User: The target is a NUDIX hydrolase from Clostridiaceae, possibly one domain of it, and the binder is a nanobody.

Target: MNITFFDLGSISDDDFDYVFIFALYDNKWVFVREKGKDTWEMPVGHKEKNENVYEAAARELFEETGAIGFNLEAICDYSVTIEDRTTYGRLFYADIKELGKLPESEIEEVKLFTKAPDNLTYPKVHNVLFERLMEYLSKR

Starting nanobody: QVQLQESGGGLVQAGGSLRLSCAVSGIKFNKSFNYWYRQAPGKQRELVAIIPPNGNIWYADSAKGRFTISRDNTKNTVYLQMDNLKPEDTAVYYCNARQKPNRYWGQGTQVTVSS

Modelled complex:
Amino acid sequence: MNITFFDLGSISDDDFDYVFIFALYDNKWVFVREKGKDTWEMPVGHKEKNENVYEAAARELFEETGAIGFNLEAICDYSVTIEDRTTYGRLFYADIKELGKLPESEIEEVKLFTKAPDNLTYPKVHNVLFERLMEYLSKR
Amino acid sequence: QVQLQESGGGLVQAGGSLRLSCAVSGIKFNKSFNYWYRQAPGKQRELVAIIPPNGNIWYADSAKGRFTISRDNTKNTVYLQMDNLKPEDTAVYYCNARQKPNRYWGQGTQVTVSS
């Protein structure tokens, strides 16, 4: 597994596979757990055809957490390469102001953590992206 | 077979109102997320509003206070009430339904707002 970072805007909007969102609410990180799973992950999802990448992030954040009021900030572009398959994403930071009721969906639970839980769905991807976010936040 | 059919578009003067409808068939409507998007010429599709199976409604900033999304589960229909329309609201409006793992798009209805 190889993860590469790019300056924001380096990847064409039509080439994104994913939006990945680190969301903060009440000074705690927002994690989601899918129905039938016992692992936690960040809100993440696919961009729709012809959808703006920022709009995709806002949509996924609402769909998976129920957040209805938030500030959303794009951080950087990234790639994940496993063997010879590469996917592209944009990393976002969300400051949630109003967290509404979780919509009925594939998400079983939304939970707030002061630190990432031990049982992450994708711990390597999560940890690398989180380190990049922390670096970004320390310099702004 | 899943079908989404928009209607209710047309030409309207600035300050006027339109109500769009989206008839949905072929999915469990009461278990789906429903959306309105719009696309102006030369622009990407813009998300306007989201109505989930249950819970809160989400609106884009451009829609807040002027547009209202609603659903009627007895008619399997999603609505977009658009009030105080402006020329910049001119676009093709698309409904979309999500029932994981799939999303389904309508063919769109034209809204044209004249000054």
């Amino acid at each position: 597994m190889n993860i590469t970072f790019f300056d924001l805007g380096s990847i064409s909007d039509d080439d994104f596979d994913y939006v990945f969102i680190f969301a903060l609410y009440d000074n705690k990180w927002v994690f989601v757990r899918e129905k039938g799973k016992d692992t936690w992950e960040m809100p993440v999802g696919h961009k729709e055809k012809n959808e703006n990448v920022y709009e995709a992030a806002a949509r996924e954040l609402f769909e998976e957490t129920g957040a209805i009021g938030f500030n959303l900030e794009a951080i950087c572009d990234y790639s994940v390469t496993i063997e010879d398959r590469t996917t592209y994403g944009r990393l976002f930071y969300a400051d949630i102001k109003e967290l509404g009721k979780l919509p009925e969906s594939e998400i079983e639970e939304v939970k707030l953590f002061t630190k990432a839980p031990d049982n992450l769905t994708y711990p390597k991807v999560h940890n690398v992206l989180f380190e990049r976010l922390m670096e970004y936040l320390s310099k702004r | 077979q899943v079908q989404l059919q928009e209607s209710g578009g047309g030409l309207v003067q600035a300050g006027g109102s339109l109500r769009l409808s989206c008839a949905v068939s072929g999915i469990k409507f009461n278990k789906s997320f429903n959306y309105w998007y719009r696309q102006a010429p030369g622009k990407q599709r813009e998300l306007v509003a989201i109505i989930p199976p249950n819970g809160n409604i989400w609106y884009a900033d451009s829609a807040k206070g002027r547009f209202t999304i609603s659903r009627d589960n007895t008619k399997n229909t999603v609505y977009l009430q658009m009030d105080n329309l402006k020329p910049e609201d001119t676009a093709v409006y698309y409904c979309n339904a999500r029932q994981k793992p799939n999303r389904y798009w309508g063919q769109g209805t034209q809204v044209t707002v004249s000054s």

Where does the nanobody sit?

Reply: It covers a target helix bearing Arg59, Phe62 and Glu63, a strand bearing Ile68 and Phe70, and loops around Glu48 and Lys101 to Glu106. Numbering is sequential along each chain, without an antibody scheme. All structures and binding effects here, however believable, are computed rather than measured.

User: The first design is p.Lys31Arg/p.Arg103Gln. Binder Lys31 forms a salt bridge with target Glu104, while binder Arg103 pairs with target Glu48 and Glu63, close to Arg59. What happens?

Reply: Predicted affinity decreases, and no reliable pose emerges. Lost charge pairing may contribute, but the substitutions cannot be separated. The starting nanobody remains the working design.

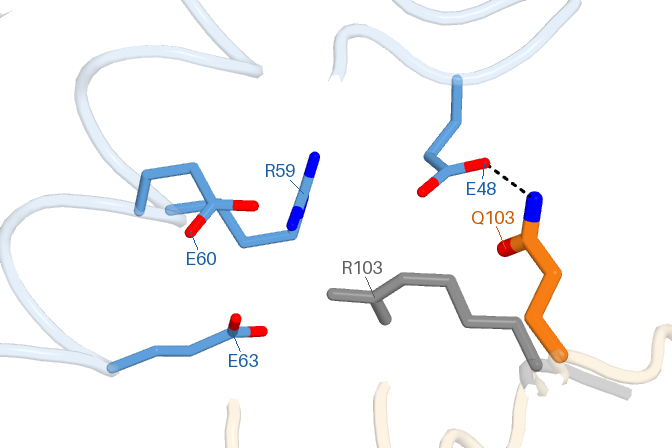
Binder p.Arg103Gln near target Glu48, Arg59 and Glu63, with the old side chain gray, the new orange and the target blue. Only one of the repeated predictions is pictured each time, with dashes for its possible hydrogen bonds; a bond that most other predictions lack is treated as absent in the text.

User: And p.Phe33Tyr/p.Trp58Tyr? In CDR1, Phe33 rests against target Glu63 and Pro103 to Ser105. In CDR2, Trp58 covers target Ala58, Phe62 and Ile68.

Reply: Predicted affinity increases, making this the working design. Tyr33 hydrogen-bonds to the backbone of target Glu104, and Tyr58 meets target Phe62 and Phe70. The added hydroxyl at 33 may anchor the loop, though either substitution could be responsible. Binder Lys31 loses its salt bridge.

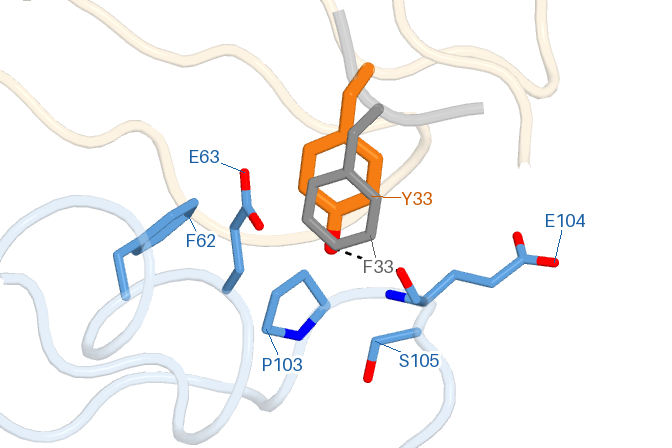
Binder p.Phe33Tyr beside target Glu63, Pro103 and Glu104.

User: What about p.Asn56Lys/p.Pro101Thr? Asn56 in CDR2 touches target Ile68, and Pro101 in CDR3 has no lasting contact.

Reply: There is a large decrease in predicted affinity, with no dependable pose, so both are dropped. Lysine may be repelled by target Lys101, or losing proline may loosen CDR3.

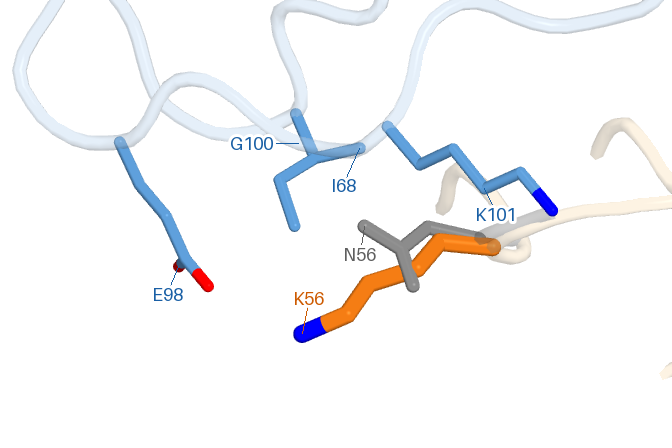
Binder p.Asn56Lys near target Ile68 and Lys101.

User: How does p.Ile57Asp fare? This CDR2 isoleucine only grazes target Phe62 and Ile68.

Reply: It increases predicted affinity and joins the working design. Asp57 is just as peripheral, so its own contacts don't explain the gain. Elsewhere, binder Tyr33 reaches target Glu63, Pro53 meets target Glu104, and Lys64 bonds to the backbone of target Ile68, suggesting a small repositioning.

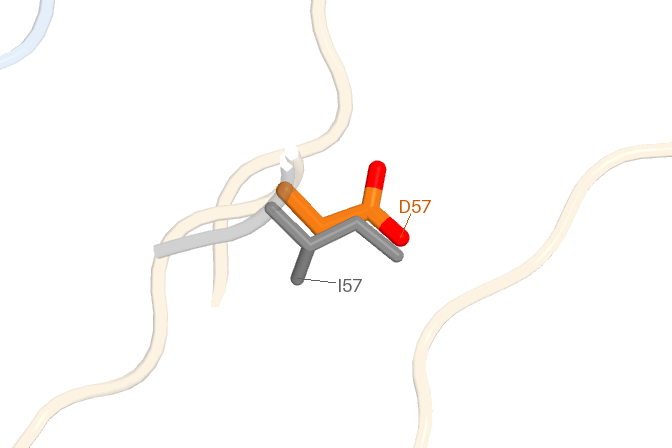
Binder p.Ile57Asp, with no target residue near enough to draw.

User: Consider p.Pro52Ala/p.Arg103Tyr. Pro52 in CDR2 lies against target Phe62 and Pro103. Arg103 in CDR3 pairs with target Glu48 but sits near Arg59.

Reply: Predicted affinity increases, and both carry forward. Ala52 keeps the same partners, while Tyr103 leans on target Glu48 without a salt bridge. Removing a positive charge near target Arg59 may help, though the earlier design with uncharged glutamine lost ground. Alternatively, alanine may let CDR2 settle, since binder Asn54 and Asn56 pick up contacts.

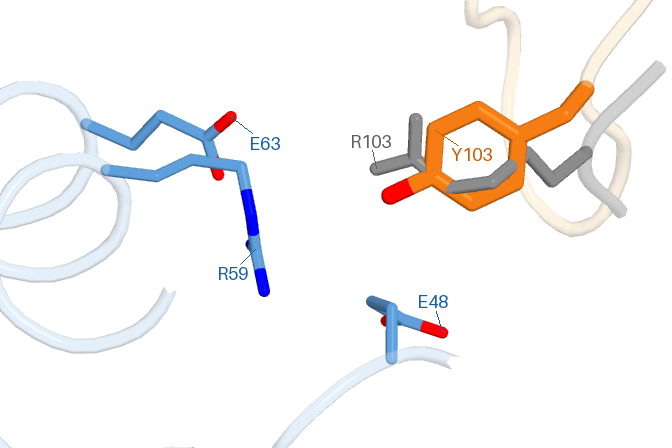
Binder p.Arg103Tyr beside target Glu48, Arg59 and Glu63.

User: What of p.Asn56Lys/p.Asn102Ser? Asn56 now touches target Phe62 and Ile68 and bonds to the Lys101 backbone. Binder Asn102 has no stable partner.

Reply: Predicted affinity decreases sharply, the pose is uncertain, and neither is kept. Lys56 has now accompanied two large losses, suggesting that a long, positive side chain suits this spot poorly.

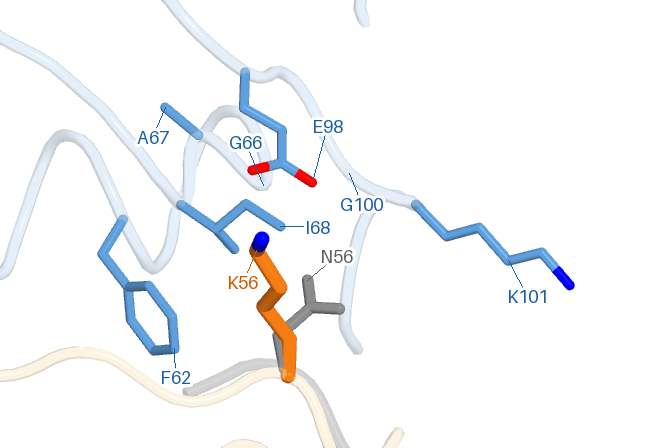
Binder p.Asn56Lys laid onto the earlier pose, near target Phe62, Ile68 and Lys101.

User: Then p.Tyr33Ile/p.Asn56Val? Tyr33 contacts target Phe62, Glu63, Pro103 and Glu104, including its backbone bond. Asn56 has the contacts just described.

Reply: The pair greatly decreases predicted affinity and is discarded. Val56 nestles against target Phe62, Lys101 and Pro103, but Ile33 hardly reaches target Glu104. Losing the ring and its hydroxyl is the likelier cause.

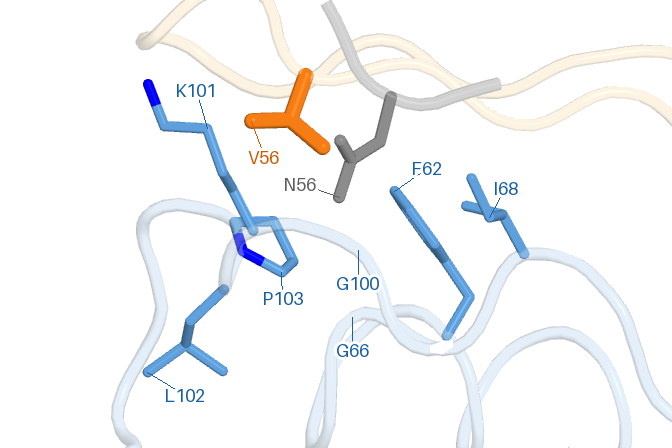
Binder p.Asn56Val among target Phe62, Lys101 and Pro103.

User: What does p.Tyr35Val do? This CDR1 tyrosine lies along target Arg59 and hydrogen-bonds to Glu63.

Reply: Alone, it causes a steep decrease in predicted affinity and leaves no convincing pose, so Tyr35 stays. Valine presumably is too short to cover the arginine, and it has no hydroxyl for the glutamate.

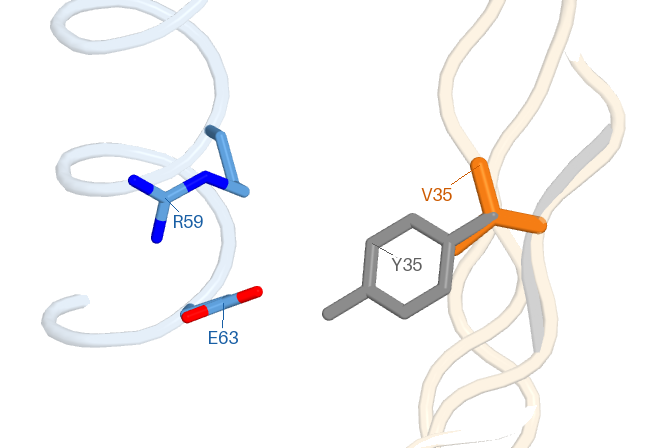
Binder p.Tyr35Val laid onto the earlier pose, by target Arg59 and Glu63.

User: And p.Tyr33Trp/p.Ile50Phe? Tyr33 spans target Glu63 and the Glu104 loop, while Ile50 in CDR2 presses on target Arg59 and Phe62.

Reply: Predicted affinity decreases heavily, without a trustworthy pose, and the working design stands. Both side chains grow, so crowding against the helix is plausible, though either could be the cause.

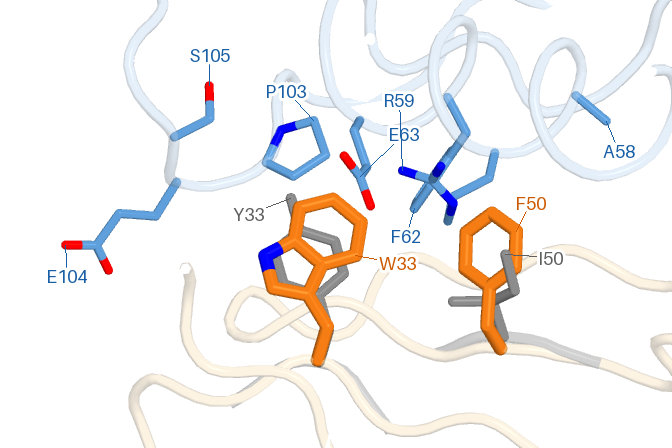
Binder p.Tyr33Trp/p.Ile50Phe near target Arg59, Phe62, Glu63 and Glu104.

User: How about p.Ala52Gly/p.Tyr58Trp? Ala52 touches target Phe62 and Pro103, and Tyr58 touches target Ala58, Phe62 and Phe70.

Reply: A large decrease in predicted affinity rules out the pair, and its placement is unresolved. Glycine removes a packing methyl group and may make CDR2 too flexible. Tryptophan is less suspect, since the starting nanobody accommodates it.

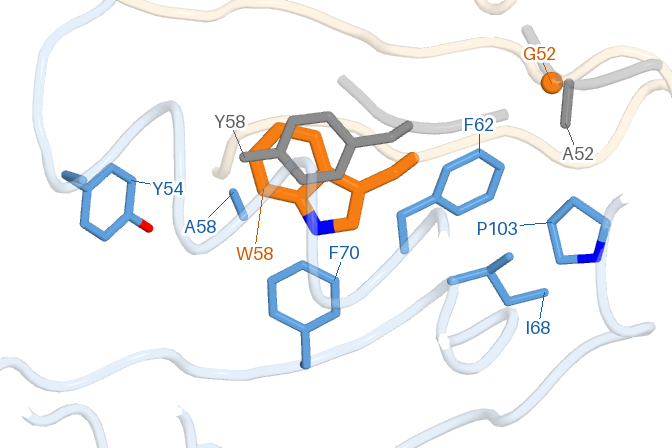
Binder p.Ala52Gly/p.Tyr58Trp near target Phe62, Ile68, Phe70 and Pro103.

User: What about p.Asn56Pro/p.Tyr58Trp? Asn56 still meets target Phe62, Ile68 and the Lys101 backbone, and Tyr58 meets target Ala58, Phe62 and Phe70.

Reply: Predicted affinity increases, giving a new working design. Pro56 fits against target Phe62, Lys101 and Pro103, and Trp58 covers target Phe62 and Ile68. Binder Asn54 now bonds to the backbones of target Leu102 and Glu104. Proline may stiffen the turn while adding nonpolar contact, although neither substitution is isolated. This also points toward glycine as the previous design's problem.

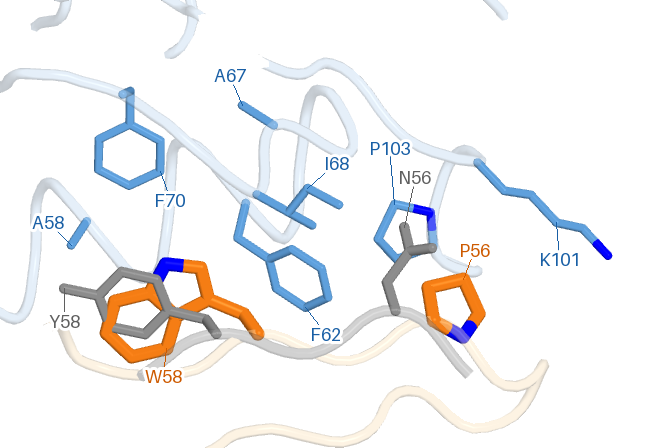
Binder p.Asn56Pro/p.Tyr58Trp against target Phe62, Ile68, Lys101 and Pro103.

User: And p.Tyr35Gln/p.Pro53Ile? Tyr35 holds target Arg59 and Glu63, and Pro53 in CDR2 rests on target Glu104.

Reply: Predicted affinity decreases greatly, no clear pose forms, and both are set aside. Glutamine can hydrogen-bond but lacks tyrosine's flat ring, and replacing proline may also disturb the turn.

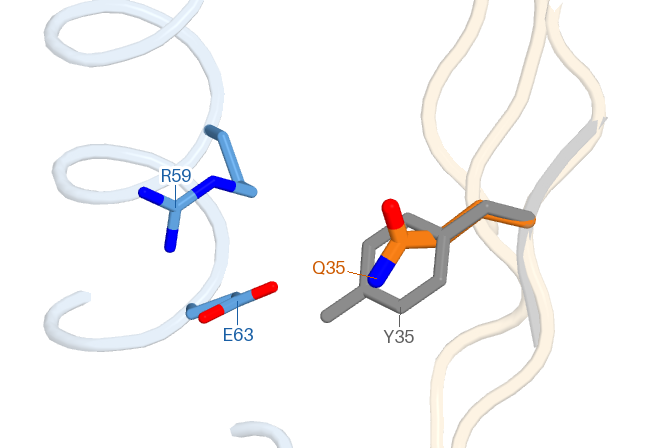
Binder p.Tyr35Gln laid onto the earlier pose, by target Arg59 and Glu63.

User: What follows from p.Asn54Ser? Asn54 bonds to the backbones of target Leu102 and Glu104 and lies against Pro103.

Reply: This single substitution sharply decreases predicted affinity, so Asn54 is retained. Ser54 only brushes target Pro103 and Glu104, and both bonds vanish. Its shorter side chain apparently cannot bridge the loop as the amide does.

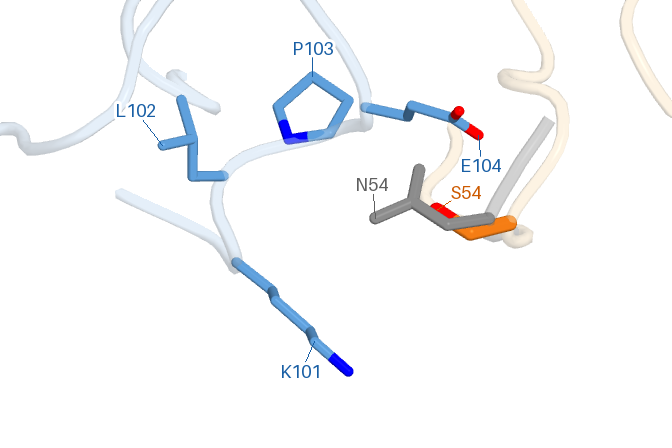
Binder p.Asn54Ser beside target Leu102, Pro103 and Glu104.

User: Take p.Tyr35Asn/p.Asp57Val. Tyr35 engages target Arg59 and Glu63, whereas Asp57 skims target Phe62 and Ile68.

Reply: Predicted affinity shows a large decrease, and neither carries forward. Asn35 makes no sustained contact, Val57 stays marginal, and binder Tyr33 loses its packing against target Glu104. Asparagine probably falls short of the helix, though giving up Asp57 may add to the loss.

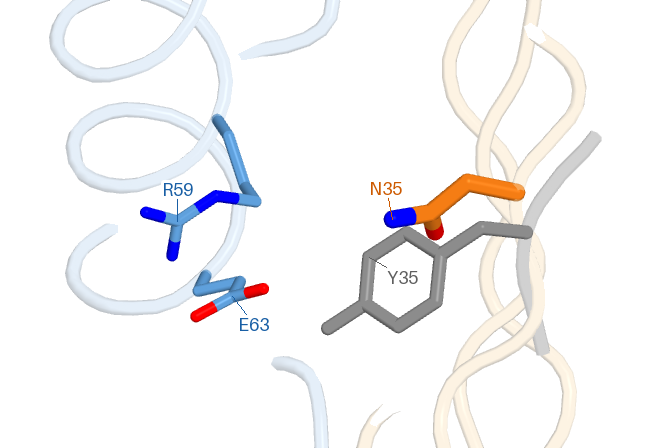
Binder p.Tyr35Asn near target Arg59 and Glu63.

User: What about p.Tyr33Ile/p.Pro56Asn? Tyr33 contacts target Glu63, Pro103 and Glu104, and Pro56 contacts target Phe62, Lys101 and Pro103.

Reply: Both are rejected, as predicted affinity decreases steeply and the pose becomes unreliable. Asn56 was tolerated earlier, while Ile33 appears in a second large loss, so the missing aromatic ring seems the main problem.

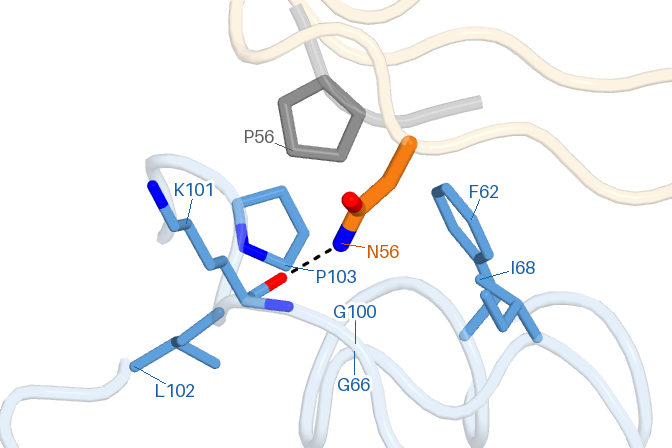
Binder p.Pro56Asn near target Phe62, Lys101 and Pro103.

User: And p.Tyr33Lys/p.Asp57Glu? Tyr33 has those same partners, including the target Glu104 backbone, and Asp57 sits at the fringe of target Phe62 and Ile68.

Reply: Predicted affinity decreases, so the working design holds. Lys33 forms a salt bridge with target Glu63, but binder Arg98 loses its own to that residue, and Glu57 remains peripheral. Lysine seemingly just replaces an existing charge pair while surrendering tyrosine's grip on the loop.

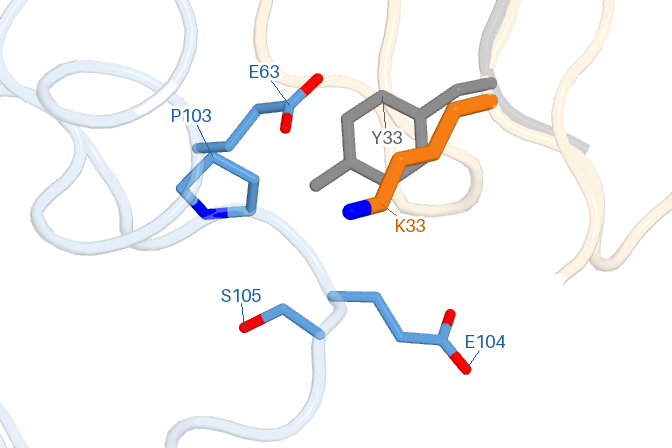
Binder p.Tyr33Lys near target Glu63, Pro103 and Glu104.

User: How does p.Tyr35Leu/p.Ile50Val do? Tyr35 meets target Arg59 and Glu63, and Ile50 meets target Arg59 and Phe62.

Reply: It brings a large decrease in predicted affinity and is not kept. Leu35 still touches target Arg59 but cannot bond to Glu63, while Val50 reaches only target Phe62. New framework contacts from binder Tyr37 and Leu47 apparently fail to offset these losses.

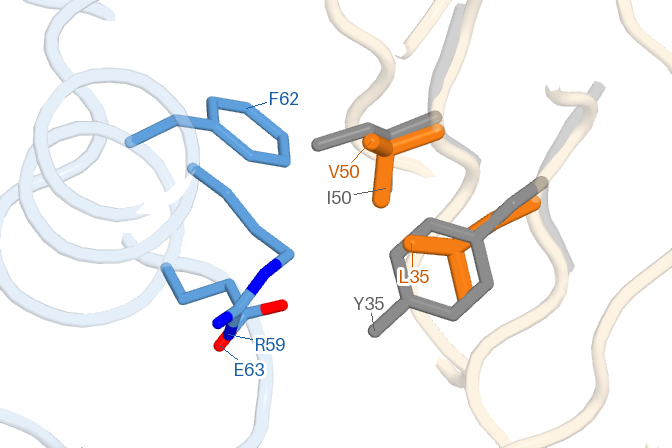
Binder p.Tyr35Leu/p.Ile50Val by target Arg59, Phe62 and Glu63.

User: Which design is best overall?

Reply: It is the one carrying p.Phe33Tyr/p.Pro52Ala/p.Asn56Pro/p.Ile57Asp/p.Arg103Tyr, with position 58 back to tryptophan. Its predicted affinity is far above the starting nanobody's, and its interface is modelled with confidence.

Final nanobody: QVQLQESGGGLVQAGGSLRLSCAVSGIKFNKSYNYWYRQAPGKQRELVAIIAPNGPDWYADSAKGRFTISRDNTKNTVYLQMDNLKPEDTAVYYCNARQKPNYYWGQGTQVTVSS

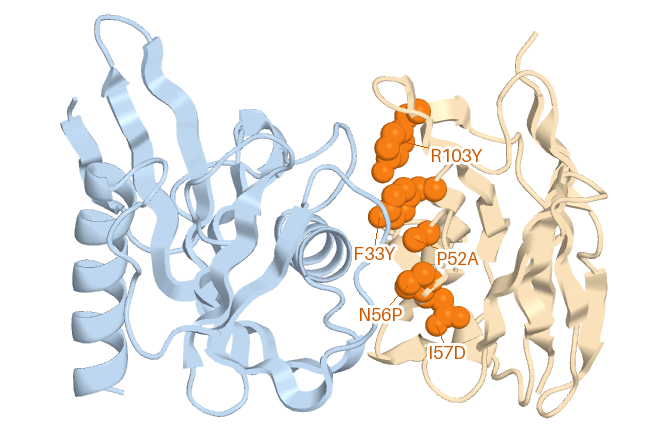
The final complex, with the target pale blue, the binder pale orange and side chains differing from the start as orange spheres.

User: What does this target want from a binder?

Reply: The predictions favor two CDR1 tyrosines: Tyr35 across target Arg59 and Glu63, and Tyr33 reaching the target Glu104 backbone. In CDR2, they favor the Asn54 amide against the target's loop backbone, compact Ala52 and Pro56 near target Pro103, and Ile50 and an aromatic residue at 58 over target Phe62. Aspartate is preferred to isoleucine at 57, for unclear reasons. In CDR3, Arg98 and Lys100 pair with target Glu63 and Glu106, while Tyr103 rests on target Glu48.

The clearest things to avoid are replacing binder Tyr35 and shortening Asn54. Paired substitutions also argue, less directly, against isoleucine, lysine or tryptophan at 33, resizing Ile50, glycine at 52 and lysine at 56.